# Mutating a minibinder against CcmA

The starting design was an 84-residue minibinder that sat with its five-stranded sheet against CcmA, a bacterial cell shape determination protein. Every structure and binding effect described here was computed, and none was measured.

Target sequence: MFQSKKTNNSISSILGPEIKIEGNINAKGDLLIYGEVTGDVNSEGTINSSKGSLVQGNLTAENASIHGKITGDLSIKNKVILGKNSHLEGNLEAAIITIEEGAKFDGMCHMIREEKQDKKIQSIHDANFSTKNETA

Starting binder: MTFEEFKKELKKRVGITEVSEIGNNRRFRHKDYQVNVFYNKRDKDKPYNINVFKIDGKTLRLEYQKRRLSTDGMFEVLKEILEA

Modelled complex:
Amino acid sequence: MFQSKKTNNSISSILGPEIKIEGNINAKGDLLIYGEVTGDVNSEGTINSSKGSLVQGNLTAENASIHGKITGDLSIKNKVILGKNSHLEGNLEAAIITIEEGAKFDGMCHMIREEKQDKKIQSIHDANFSTKNETA
Amino acid sequence: MTFEEFKKELKKRVGITEVSEIGNNRRFRHKDYQVNVFYNKRDKDKPYNINVFKIDGKTLRLEYQKRRLSTDGMFEVLKEILEA
């Protein structure tokens, strides 16, 4: 079992591989999903989905690490990692978006930024995609 | 446009010959980057969205995006990205 204790005194919750939830989940702390959820999942911390998990609904969290299947949109405040076993059918929004080789992603990908994107086009002529990236 | 039409136009206008598709994402690689062009069938006027990912070993990090582009606008942006 992987355990994360990054948030201050936040309670971690684990949904085991044989559980099925029909309804929305609201968690203050980190949430580990091994089972199946039909409904929206909201966490103030990190949502981790495991290989074999299934979520049919939208996810909102501070961070997300996705290794299972999600059908719905991800609205993440900071960092998203789509792992090599992940399958996302829906749109993805986050400040930092990382996709591992093997991940399946069908949807629009939107990086949350405050800087104008058009400045990057004008500077592309100088090199590879050399940008003022807002990397983590 | 269809994926086959996209492949033909991409080669003709931009010179890229190797491209694949997963869902509505049409993907190709150039130097250290992977370029995804998403086709949003529901947006009849400006259906194209471009994401540019930096390749770092086995991971891709999104670094550049341009949203809601016409067909011609999408190819103009791709040309500018690839000519740099």

The binder's fifth strand ran alongside a target strand, with Leu60 and Leu62 making backbone hydrogen bonds to the target's Ile99 and Ile97. Other binder side chains reached across the target's stretch from Phe105 to Met111, while the binder's C-terminal end met a target helix around Ile124.

Each mutant was made from the best design so far, the incumbent, and compared with it.

## R67E

Arg67, on the binder's fifth strand, rested against the target's His110. Following R67E, the complex was predicted to be far more stable, and this mutant became the incumbent.

The binder settled into a shifted pose in which Glu67 touched both Met108 and His110 and hydrogen-bonded to the histidine. A carboxylate is a good acceptor for an imidazole NH, so it probably suited this spot better than a long, positive side chain.

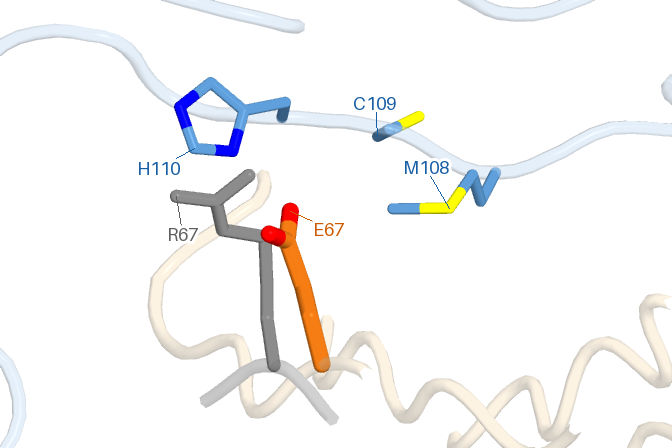
R67E beside the target's Met108, Cys109 and His110, with the old side chain in gray, the new one in orange and target residues in blue. Dashes in these pictures mark polar contacts in a single prediction; the text follows the consensus of the predictions, so the two can differ.

## R61K

On the same strand, Arg61 only grazed the target's Ile96, Ile97 and Thr98. In the predictions, R61K looked like neither a better nor a worse binder, so the incumbent stayed.

The pose moved, but lysine brushed the same residues just as lightly. Exchanging one flexible cation for another apparently mattered little here.

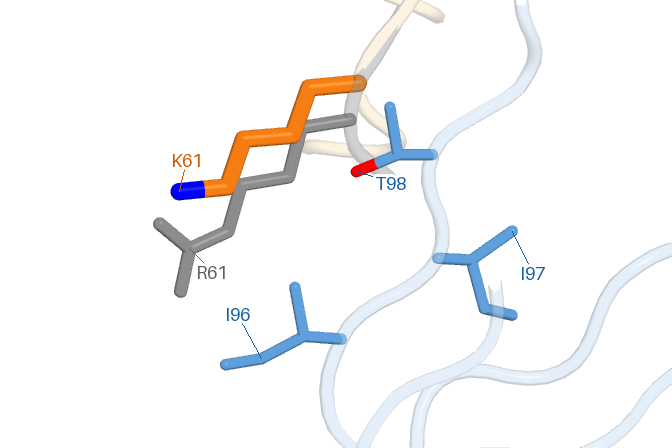
R61K near the target's Ile96, Ile97 and Thr98.

## N49K

Asn49, on the binder's fourth strand, lay against the target's Met108. With N49K introduced, predicted affinity fell, and the mutation was dropped.

Lys49 kept that contact and added hydrogen bonds to His110 and the Cys109 backbone, while the binder's Tyr64 reached the target's Ile124. But in the shifted pose, Glu67 left Met108, Leu62 left Cys109, and Asn25 lost its bond to the Phe105 backbone. The new interactions may not have paid for those they displaced.

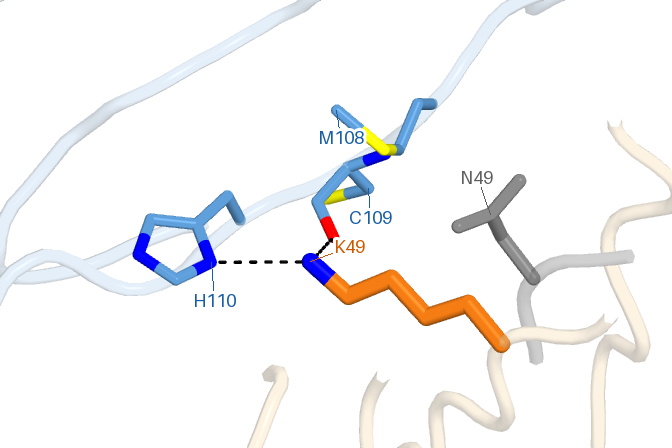
N49K with the target's Met108, Cys109 and His110.

## Q65S

Gln65, on the fifth strand, nestled against the target's His110 and Met111, hydrogen-bonding to the histidine and to the methionine's backbone. The Q65S mutant was predicted to bind less tightly than the incumbent and was set aside.

Ser65 traded all of this for a hydrogen bond to the target's Glu114, and Glu67 slipped off Met108 as the pose changed. Serine was probably too short to stand in for glutamine.

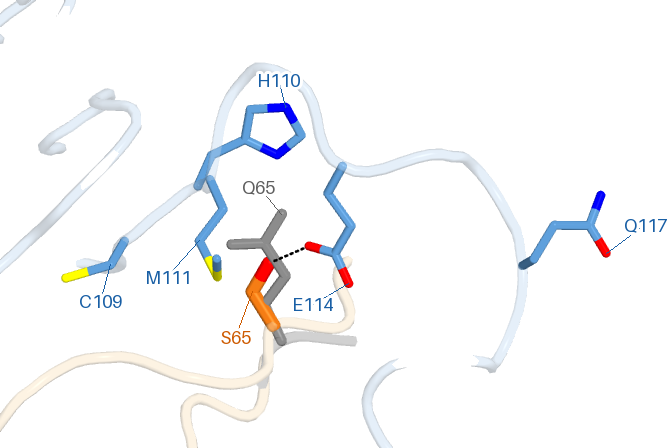
Q65S among the target's Cys109, His110, Met111, Glu114 and Gln117.

## N24S

Asn24, in a binder loop, hydrogen-bonded through its backbone to the target's Asp106. After N24S, the modelled complex was about equally stable, leaving the incumbent in place.

Ser24 made the same bond, as one might expect of a main-chain interaction. The pose shifted and neighboring Asn25 lost its bond to the target's Phe105, with no evident cost.

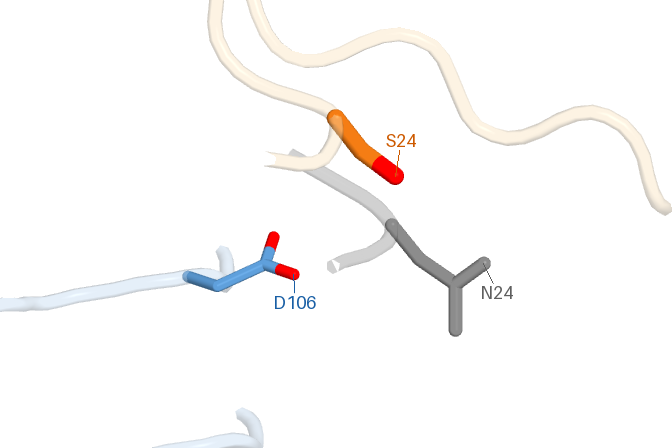
N24S next to the target's Asp106.

## Q65N

This mutation shortened Gln65, the partner of the target's His110 and Met111, by one methylene. Q65N looked about as good a binder as the incumbent in the predictions and did not replace it.

In an adjusted pose, Asn65 gave up His110 but kept the hydrogen bond to the Met111 backbone and found another to the target's Arg113. Since serine had lost the Met111 bond, an amide able to reach that backbone may be what counted.

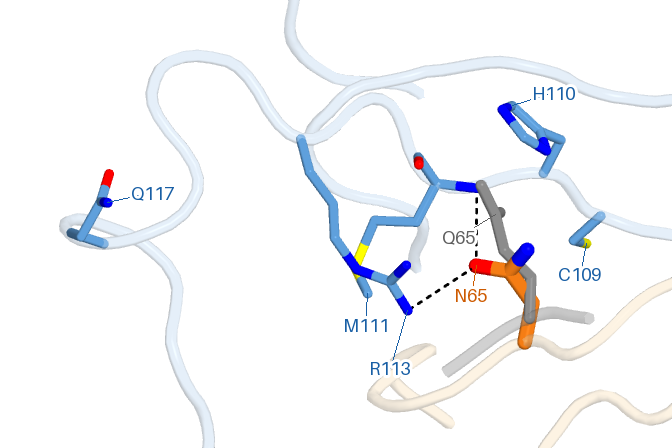
Q65N among the target's Cys109, His110, Met111, Arg113 and Gln117.

## Q65L

Next, leucine replaced the Gln65 amide that bonded to the target's His110 and Met111. With Q65L, computed affinity fell sharply, and glutamine was retained.

Leu65 still touched both residues, but its side chain could not hydrogen-bond. The pose moved, and Glu67 again lost Met108. Together, the substitutions suggest that polar bonding mattered more than filling space: the other amide held level, serine with a different partner fared worse, and leucine with none fared far worse.

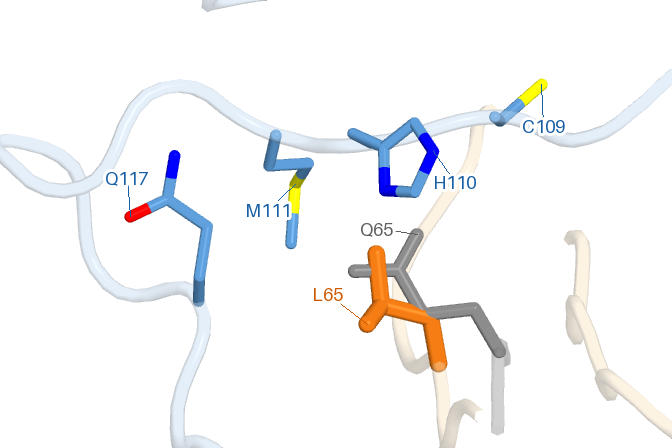
Q65L among the target's Cys109, His110, Met111 and Gln117.

## K58H

Lys58, in the loop before the binder's fifth strand, made a backbone-to-backbone hydrogen bond with the target's Glu101. The K58H mutant was expected to bind about as tightly as the incumbent, which stood.

His58 preserved the bond despite a shift in pose. Lysine's charge might seem valuable beside a glutamate, but the main chain appeared to be doing the work.

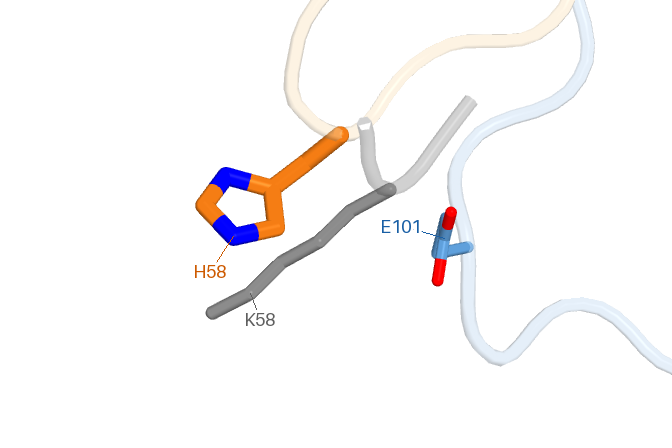
K58H beside the target's Glu101.

## F53I

Phe53, on the binder's fourth strand, pressed against the target's Ile99 and Cys109. Following F53I, the complex was predicted to be far less stable, and the mutant was discarded.

The mutant could not be placed reliably on the target, so there were no new contacts to read. Isoleucine is hydrophobic too, but it is smaller and branches near the backbone, and it may have failed to span the patch that the ring covered.

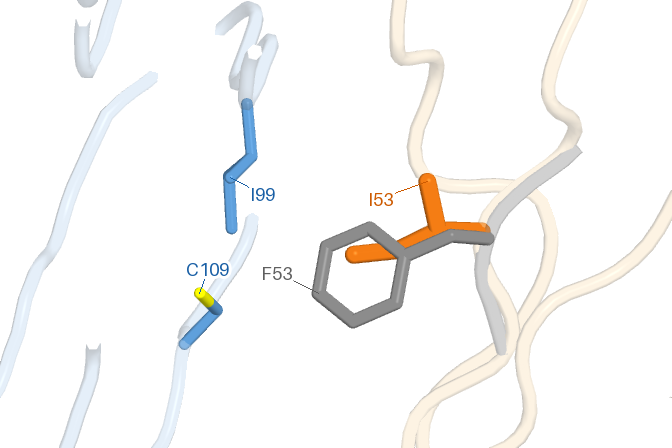
F53I laid onto the incumbent's pose, with the target's Ile99 and Cys109.

## R61W

Here Arg61, which skimmed the target's Ile96 through Thr98, became a bulky aromatic. R61W looked no better and no worse as a predicted binder, and arginine stayed.

Trp61 made firmer contact with Ile96 and Thr98. The contacts do not explain why that brought no gain, but with lysine also neutral, the position seemed tolerant.

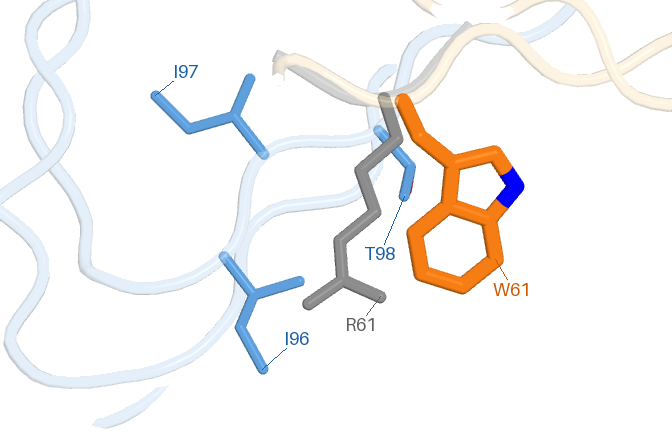
R61W near the target's Ile96, Ile97 and Thr98.

## F53N

This time a small polar residue replaced the Phe53 ring lying on the target's Ile99 and Cys109. With F53N, predicted affinity dropped steeply, and the incumbent was unchanged.

Again, no trustworthy binding arrangement emerged. As both a smaller hydrophobe and a polar amide fared badly, the ring's size and shape probably mattered, whether for the interface or for the binder's own fold.

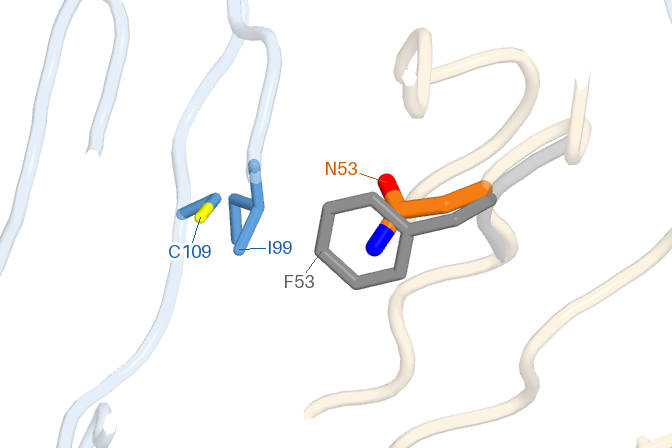
F53N overlaid on the incumbent's pose, with the target's Ile99 and Cys109.

## I22F

Ile22, on the binder's first strand, made only glancing contact with the target's Phe105 and Asp106. The I22F mutant was predicted to bind more tightly and became the new incumbent, carrying R67E with it.

Phe22 lay against Lys104, Phe105 and Asp106. Its longer, flatter side chain likely closed a gap at this edge of the interface, covering surface that isoleucine could hardly reach.

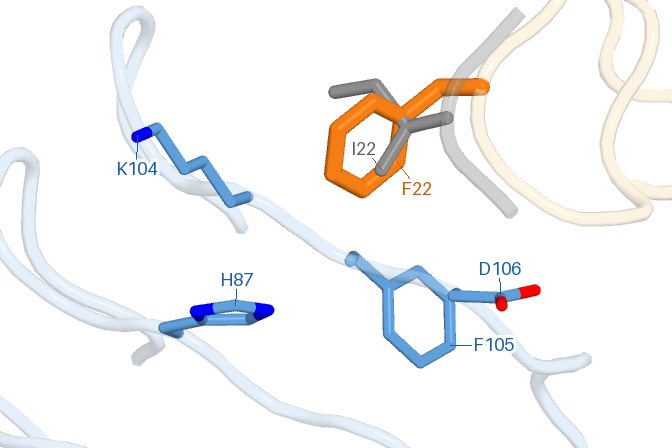
I22F with the target's His87, Lys104, Phe105 and Asp106.

## L60A

Leu60, on the fifth strand, met the target's Ile99 through both its side chain and a backbone hydrogen bond. Following L60A, the computed complex was about as stable as before, and the mutation was not kept.

Ala60 held the backbone bond but lost the side-chain contact. Elsewhere, the binder's Arg61 settled against Ile96, and its Arg29 lost a salt bridge to Glu101. Strand pairing seemed to be this position's main contribution.

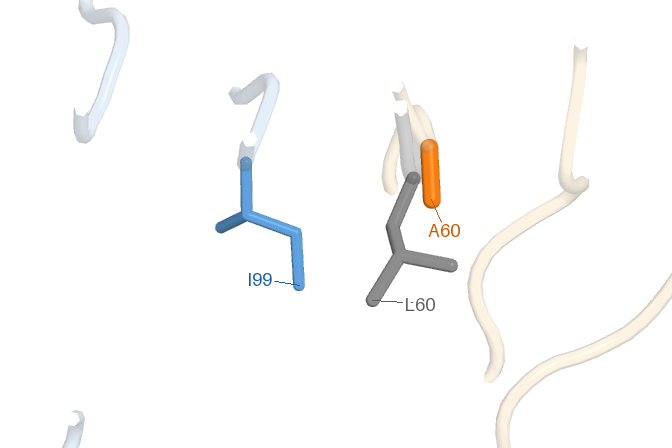
L60A beside the target's Ile99.

## N25K

Asn25, on the binder's second strand, hydrogen-bonded to the backbone of the target's Phe105 and Gly107. In the predictions, N25K looked like a far worse binder, so asparagine remained.

Lys25 kept the Phe105 bond and formed a salt bridge with Asp106, while the binder's Thr59 gained contact with Glu100. However, the Gly107 bond vanished, and Phe22 lost its hold on Lys104, Phe105 and Asp106. The long lysine may have crowded out the ring, a loss that an added charge pair did not appear to repay.

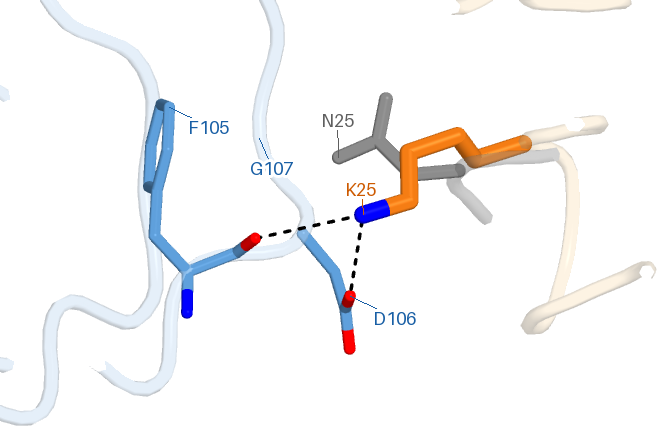
N25K with the target's Phe105, Asp106 and Gly107.

## F38L

Phe38, on the binder's third strand, covered the target's Gly107 and Met108. With F38L, modelled affinity fell, and the mutant was passed over.

Leu38 touched the same residues, but Asn25 lost its bond to Phe105 and Leu60 its side-chain contact with Ile99. Each of those losses had been tolerated in another mutant, so the contacts explain little. Possibly a flat ring fits better over the backbone that glycine leaves exposed.

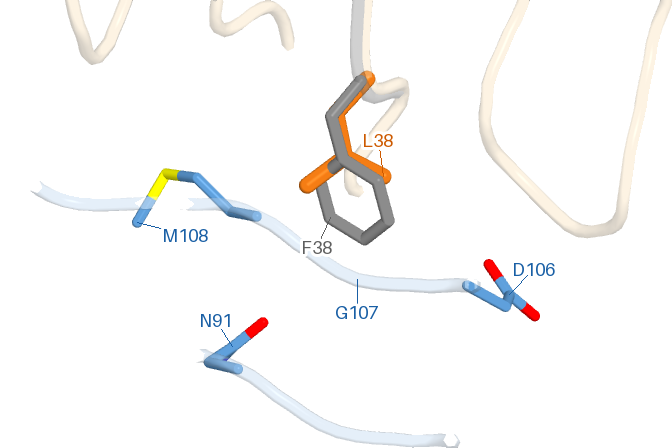
F38L with the target's Asn91, Asp106, Gly107 and Met108.

## K31M

Lys31, in a binder loop, had touched the target's Asn128 in the starting design but had no consistent partner in the incumbent. The K31M mutant was predicted to bind about as tightly and was not adopted.

Met31 found no lasting contact either, which probably explains why removing the charge changed so little.

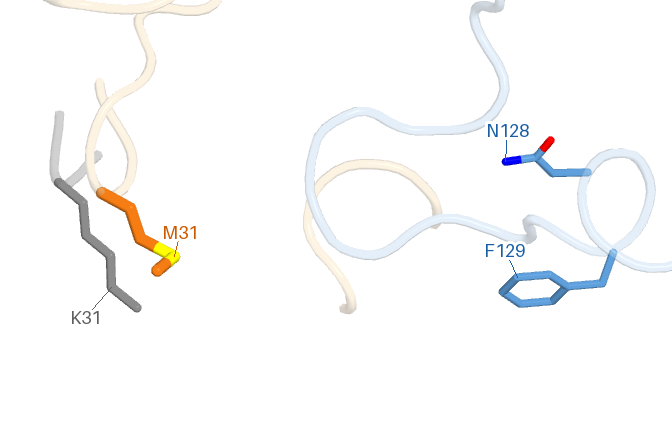
K31M near the target's Asn128 and Phe129.

## The final design

The best design overall carried R67E and I22F. It was predicted to bind far better than the starting design, with a confidently modelled interface.

Final binder: MTFEEFKKELKKRVGITEVSEFGNNRRFRHKDYQVNVFYNKRDKDKPYNINVFKIDGKTLRLEYQKERLSTDGMFEVLKEILEA

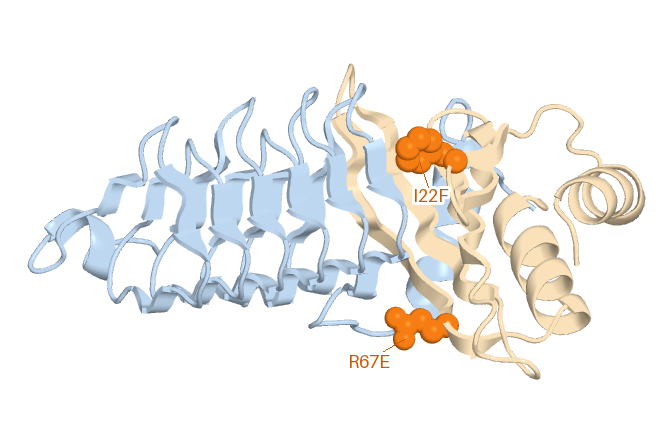
The final complex, with the target in pale blue, the binder in pale orange and the side chains that differ from the start as orange spheres.

## What CcmA wants from a binder

The predictions favor a sheet that pairs with the target's backbone at Ile97, Ile99 and Glu101 and covers its stretch from Lys104 to Met111. On the binder, they favor phenylalanine at position 53 over Ile99 and Cys109, at 38 over Gly107 and Met108, and at 22 along Lys104 to Asp106. They also favor well-placed polar groups: glutamate at 67 for His110, an amide at 65 for the Met111 backbone, and asparagine at 25 for the backbone of Phe105 and Gly107.

Binder positions 24, 58 and 60, which bonded through their main chain, tolerated the substitutions tried, as did the loosely engaged 31 and 61. The predictions argue against shrinking the rings at 38 and 53, putting serine or leucine at 65, and introducing lysine at 25 or 49, where new bonds came at the expense of existing contacts.